A tryptophan on a strand of the nickel-type superoxide dismutase maturation protease from Actinomycetes offers a binder a broad, flat ring to lean on. Around it lie histidines, a cysteine and a hydrophobic loop, with another tryptophan and arginines farther along. A 72-residue minibinder meets this site with a helix and two strands.

Target: MAQPGAASLPPDSGPPESGTAAERSLGRSRWVHILVSGPSMVPTLRHGDHILVRRTRRIRAGDVVVGAFPARPELLVVKRAVRRAGSGWWLASDNEAVADDSRRYGPAEVYGRAVARCWPLRRVGILSRRDLAGTE

Starting binder: DEEDEELVRALVRKIRKVLRDDPEFFARLKFVSSDVKGEGDRLIRTMRFRDDDGRTHEVEVEASADDDFDDY

Folding the sequences together gives this model.
Amino acid sequence: MAQPGAASLPPDSGPPESGTAAERSLGRSRWVHILVSGPSMVPTLRHGDHILVRRTRRIRAGDVVVGAFPARPELLVVKRAVRRAGSGWWLASDNEAVADDSRRYGPAEVYGRAVARCWPLRRVGILSRRDLAGTE
Amino acid sequence: DEEDEELVRALVRKIRKVLRDDPEFFARLKFVSSDVKGEGDRLIRTMRFRDDDGRTHEVEVEASADDDFDDY
């Protein structure tokens, strides 16, 4: 998608969508509700958890985040941000048995921070930033 | 950022309170859908449930950053 400049491409009648298919699936709202699938963030998140995501570029190491790996640009993932890596983030599954994270795919783009579990009742709670300082 | 964190905490506390204030009511319902939106400095979550008769129940929870102080 060409960046809007008056002379480069005809503009759409509305603002152009940008980003990968995974990023577009979040929509344009600051707050997004997402259903968690799969075991990669066990025990922090479990299949069937509903989570609240804040769309933001303000990510810190230890945040639970949503993003996508460039090798799979249509797949939205939820992982823990470990460190910046190139223009993206090195992400890790909280479930040590699942290695479908940056160990396999390299750095990812990050679109937002998962901030809370919102359903079911027994799972409702805050998703806190993990302190990674001691893991040199 | 601090305002966002307080807003999220307030919302979570209110969601938990609503669900715990009438657990038998919610135990009979099937969760259908949820959405969330921000309006100014408020966060509003709407949860939709369906009962055994096929009726839909909608529960709205609204939080602001200052609600923590009032909601001891």

All the structures and outcomes here are computed predictions, not laboratory measurements.

At the start, the binder's Leu19, Phe31 and Phe49 gather around that ring, the target's Trp119. The binder's first helix runs from target Trp31 past the loop spanning Val124 to Ile126.

## Round 1: Along the first helix

Q: How is predicted binding affected by R9E+I15F+R16K?

A: Negatively. In the starting helix, Arg9 rests on target Ile126, while Ile15 and Arg16 meet target Val124. The variant has no reliable pose, so the charge reversal, the added ring and the lysine swap can't be judged separately.

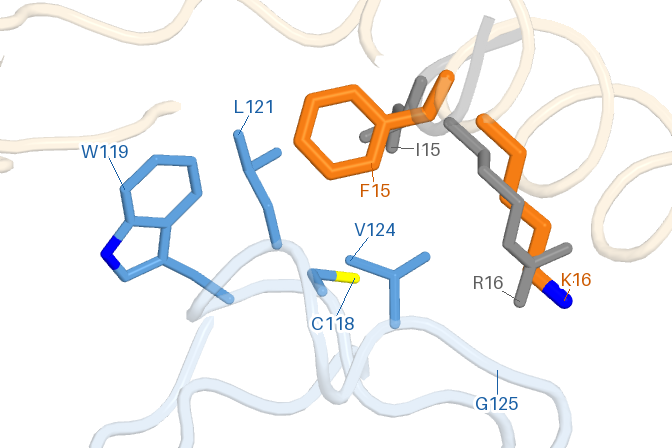
I15F and R16K near target Cys118, Leu121 and Val124, with old side chains gray, new ones orange and target residues blue. Throughout, dashed lines are the polar contacts of just the one model drawn; the text follows the consensus of the predictions, so the two can differ.

## Round 2: Both ends of the helix

Q: Is the D1F+L7A+R20E variant modelled to bind more tightly than the starting design?

A: No, its modelled binding is weaker. Binder Asp1 and Leu7 originally just graze target Arg113 and Trp31, respectively, and binder Arg20 lies against target Leu121. The variant's placement is uncertain, leaving the cause open.

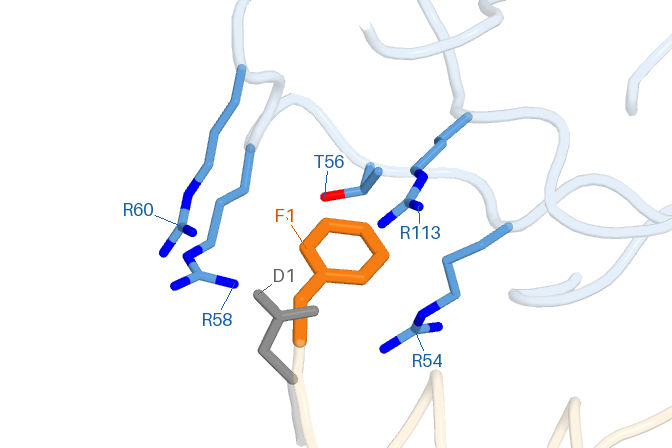
D1F near target Arg54, Arg58, Arg60 and Arg113.

## Round 3: Tryptophan beside the target loop

Q: Is R16W likely to strengthen binding?

A: No, it is predicted to weaken it. The binder's Arg16 lies along target Val124 and hydrogen-bonds to its backbone. A rigid, bulky ring may fit there less well than a flexible chain, though no dependable pose confirms this.

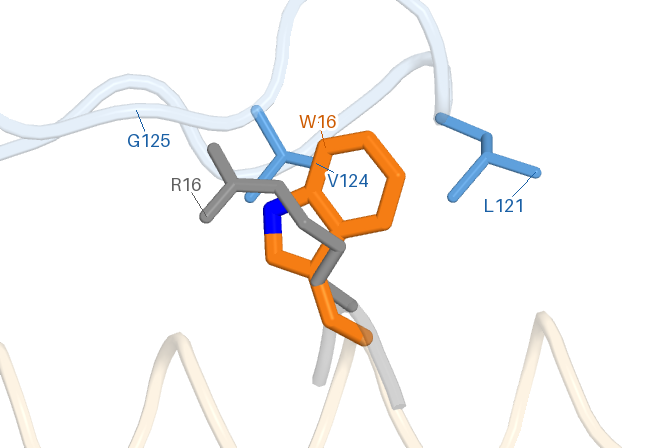
R16W beside target Leu121, Val124 and Gly125.

## Round 4: Valine on the first strand

Q: Is F31V predicted to strengthen or weaken binding?

A: Neither; it stays about the same, and the starting design stands. Like the phenylalanine, valine touches target His50 and Trp119. Binder Met47 also comes against Trp119, perhaps making up for the missing ring.

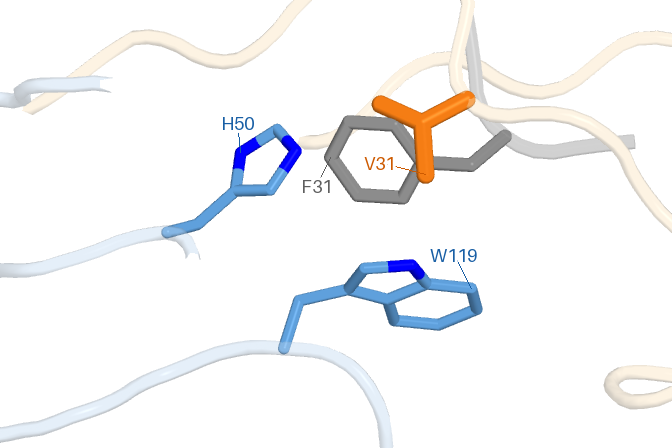
F31V with target His50 and Trp119.

## Round 5: Three hydrophobic positions

Q: Does V8K+L19F+F31Y favour binding or disfavour it?

A: The prediction strongly disfavours it. Beforehand, binder Val8 nestles against target Trp31 and Val115, while binder Leu19 and Phe31 flank target Trp119. Burying lysine's charge could be costly, but with simultaneous edits and no trustworthy pose, that remains a guess.

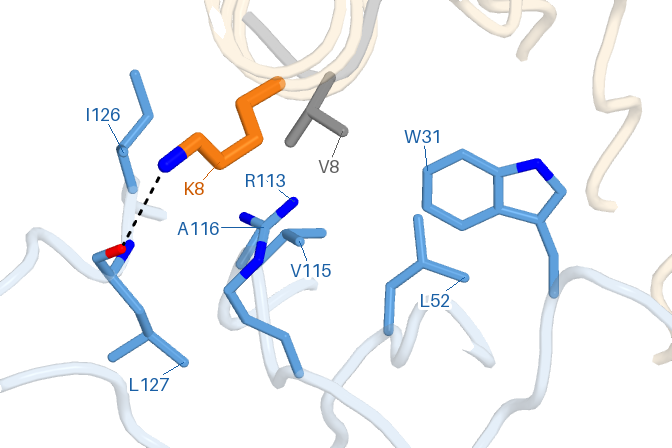
V8K among target Trp31, Leu52, Val115 and Ile126.

## Round 6: Methionine on the second strand

Q: What is the verdict on R45M?

A: Favourable; predicted binding goes up. The binder's Arg45 touches target Cys118 and hydrogen-bonds to its backbone. Methionine keeps the packing without the bond, and binder Phe26 now reaches target Trp119. An uncharged chain plausibly suits this greasy patch better. The R45M variant becomes the best design so far.

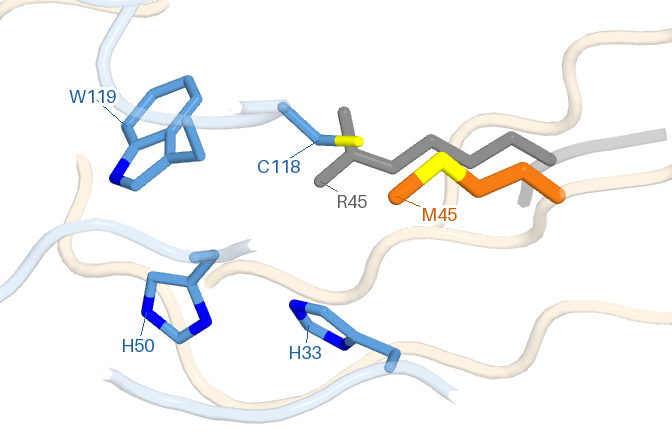
R45M near target His33, His50, Cys118 and Trp119.

## Round 7: From acid to amide

Q: How is predicted binding affected by D4N?

A: It isn't, really. Asp4, early in the binder's helix, forms a salt bridge with target Arg54 and touches Trp31. Neutral asparagine only brushes Arg54, and binder Ile15 and Ser34 lose some packing. The contacts don't explain why this costs so little. Asp4 stays.

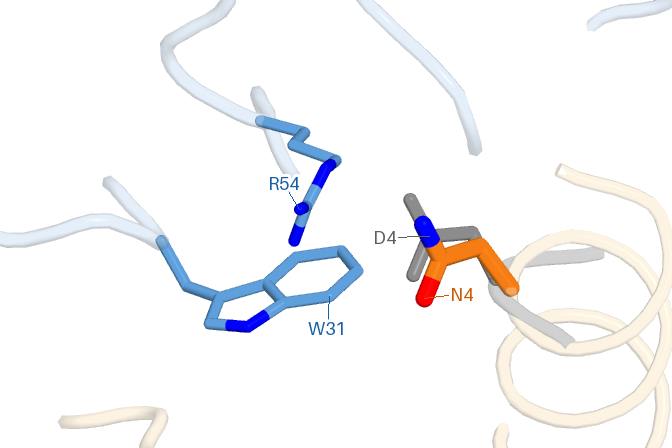
D4N beside target Trp31 and Arg54.

## Round 8: A ring early in the helix

Q: Is the L7Y variant expected to bind more tightly than the best design so far?

A: No, expected binding is essentially unchanged, so Leu7 stays. Despite small shifts elsewhere, neither side chain holds a lasting contact with the target here, which may be why the swap matters little.

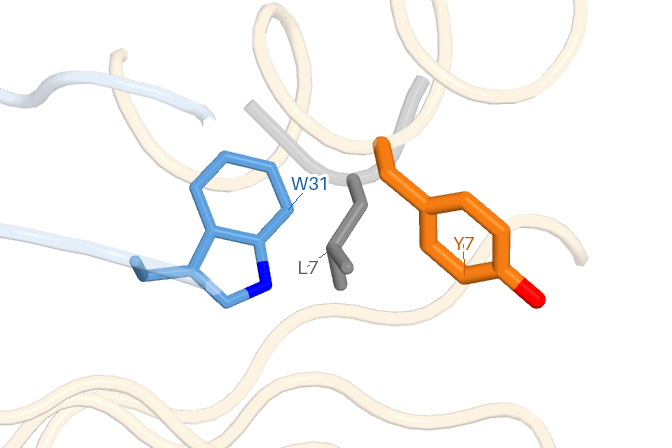
L7Y near target Trp31.

## Round 9: The middle of the helix

Q: Is V12Y likely to strengthen binding?

A: No, predicted binding falls sharply. Binder Val12 fits against target Gly125 and Ile126, whereas tyrosine meets Val124 instead. Binder Ile15 loses its packing and Arg16 its hydrogen bond, even as Asp1 gains salt bridges to target Arg113 and Arg129. The larger ring seems to push the helix out of its seat.

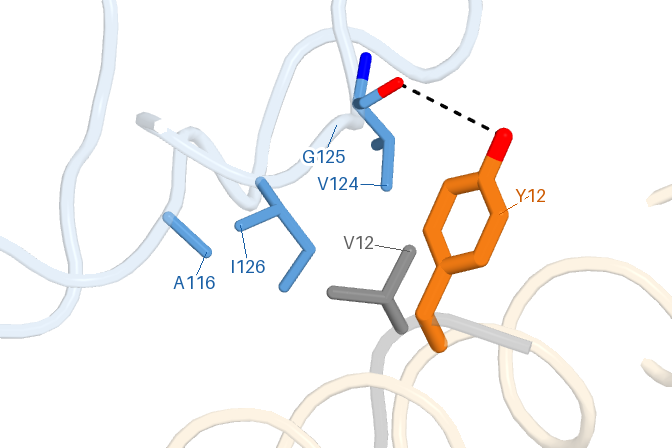
V12Y with target Ala116, Val124, Gly125 and Ile126.

## Round 10: In and around the first strand

Q: Is L29I+F31Y+V36D predicted to strengthen or weaken binding?

A: To weaken it. Binder loop position 29 skims target Trp119 either way. Binder Tyr31 hydrogen-bonds to target His33 where phenylalanine simply touched it, and position 36 trades target Leu52 for Trp31. An aspartate in such nonpolar company may be the problem, but it isn't tested alone.

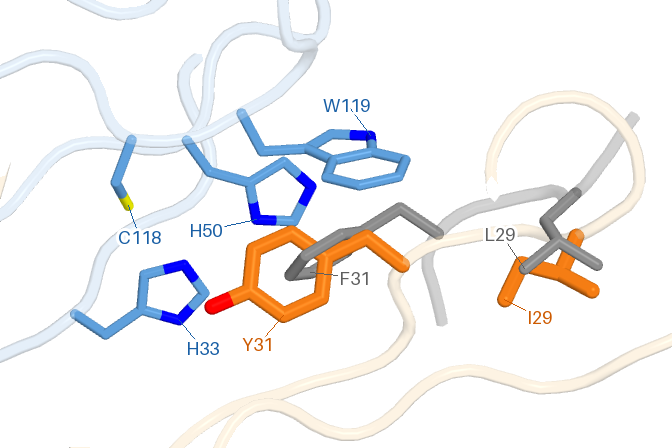
F31Y and L29I near target His33, His50 and Trp119.

## Round 11: From serine to leucine

Q: Does S34L favour binding or disfavour it?

A: It strongly favours predicted binding. Ser34, on the binder's first strand, touches and hydrogen-bonds to target His33. Leucine also lies against His33, with a backbone hydrogen bond. Binder Leu7 and Val36 gain contact with target Trp31 and Val32, respectively, while binder Phe26 leaves Trp119. The larger nonpolar chain probably seats the strand more snugly. S34L joins R45M in the best design so far.

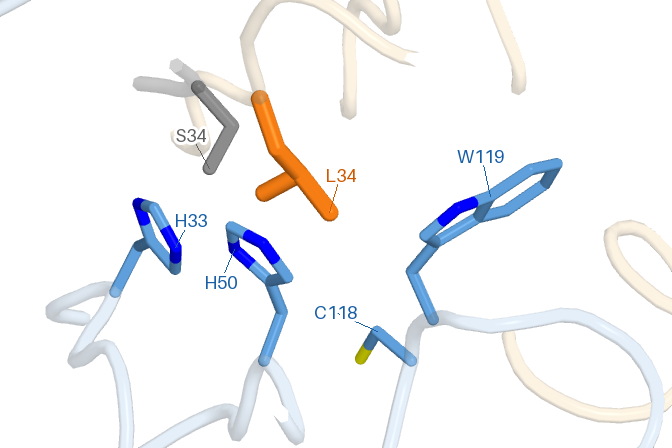
S34L among target His33, His50, Cys118 and Trp119.

## Round 12: Alanine on the first strand

Q: What is the verdict on F31A?

A: Unfavourable; computed binding goes down. Alanine still reaches target His50 and Trp119, so the partners alone don't explain the drop. Since valine was tolerated earlier, a lone methyl group may simply cover too little of those rings.

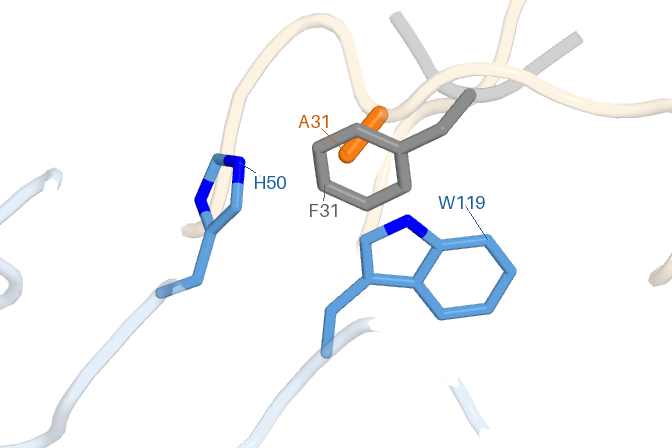
F31A with target His50 and Trp119.

## Round 13: One ring for another

Q: How is modelled binding affected by F49W?

A: Hardly at all. Either ring on the binder's second strand rests against target Trp119. The extra bulk finds no new partner, and Phe49 stays.

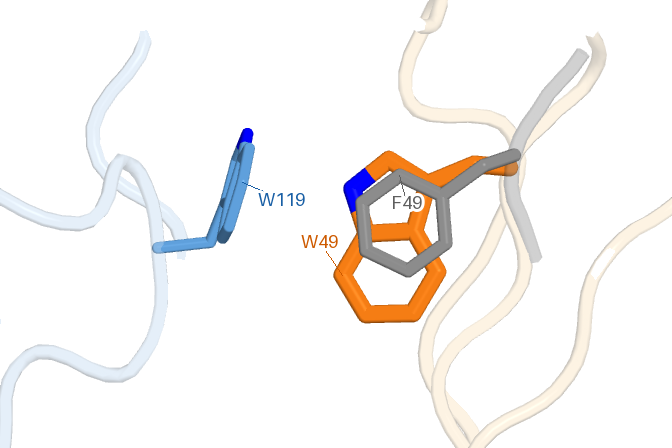
F49W beside target Trp119.

## Round 14: The binder's tail

Q: Is the F69E variant predicted to bind more tightly than the best design so far?

A: No, the prediction is essentially unchanged. This binder loop position has no persistent target contact before or after, so the new charge presumably goes unfelt. The edit is dropped.

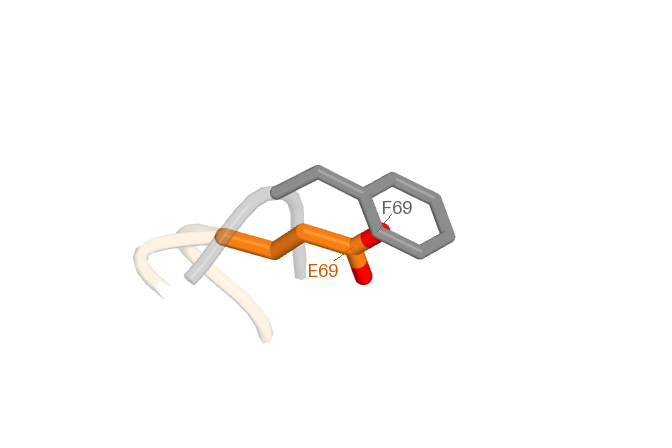
F69E, with no target residue close enough to draw.

## Round 15: From arginine to lysine

Q: Is R16K on its own likely to strengthen binding?

A: No, it is predicted to be neutral. Lysine keeps the packing against target Val124 but loses the hydrogen bond to its backbone, suggesting that a long, flexible chain matters more here than that bond. The binder keeps Arg16.

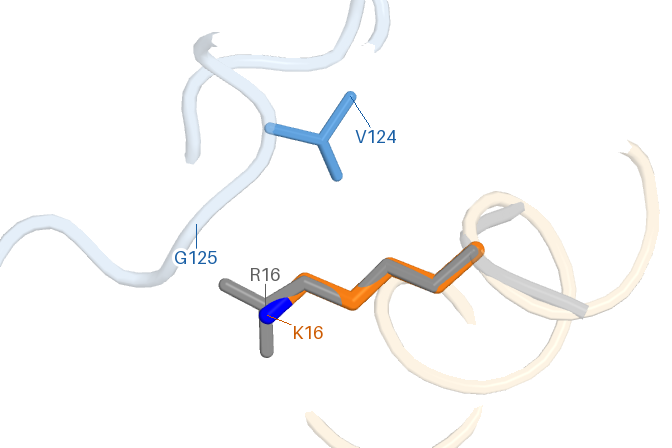
R16K beside target Val124 and Gly125.

## Round 16: Helix and strand together

Q: Is L11F+L19G+V36I predicted to strengthen or weaken binding?

A: To strengthen it. Where binder Leu11 only grazed target Leu52, phenylalanine settles against Leu52 and Cys118. Binder Gly19 largely lets go of target Leu121. Binder Ile36 keeps target His33 and exchanges Trp31, Val32 and Leu52 for Cys118.

Elsewhere, binder Phe26 returns to target Trp119, and binder Leu34 spreads onto His50 and Trp119 but loses its backbone hydrogen bond. Binder Met45 leaves Cys118. Fuller hydrophobic packing may explain the gain, though no single edit can claim it. All three are kept.

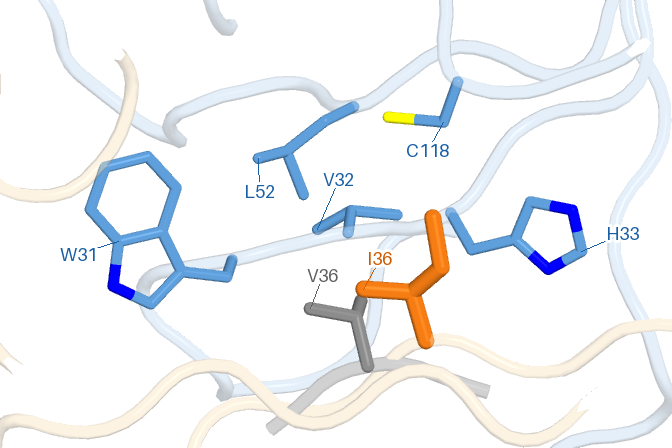
V36I among target Trp31, Val32, His33, Leu52 and Cys118.

## What the target wants

The best design overall carries L11F+L19G+S34L+V36I+R45M. It is predicted to bind far better than the start, with a confidently modelled interface.

Final binder: DEEDEELVRAFVRKIRKVGRDDPEFFARLKFVSLDIKGEGDRLIMTMRFRDDDGRTHEVEVEASADDDFDDY

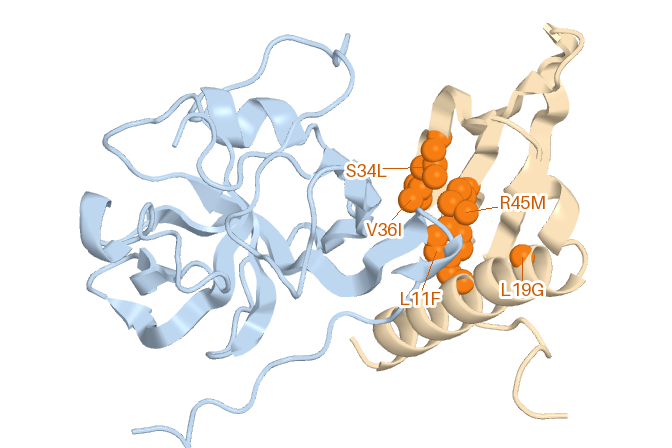
The final complex, with the target pale blue, the binder pale orange and side chains that differ from the start as orange spheres.

The predictions favour hydrophobic cover across the target's His33, Cys118 and Trp119. The clearest gains come from leucine at binder position 34 and methionine at 45, while Phe11, Gly19 and Ile36 are supported only as a set. Binder Phe26, Phe31, Met47 and Phe49 surround Trp119, and position 31 appears to need more bulk than alanine.

Along the binder's helix, the favoured designs keep compact valines at 8 and 12, isoleucine at 15, and a flexible arginine or lysine at 16 against target Val124. The salt bridge from binder Asp4 looks dispensable. The predictions argue against large rings at 12 and 16 and, more tentatively, against charges at the nonpolar positions 8 and 36.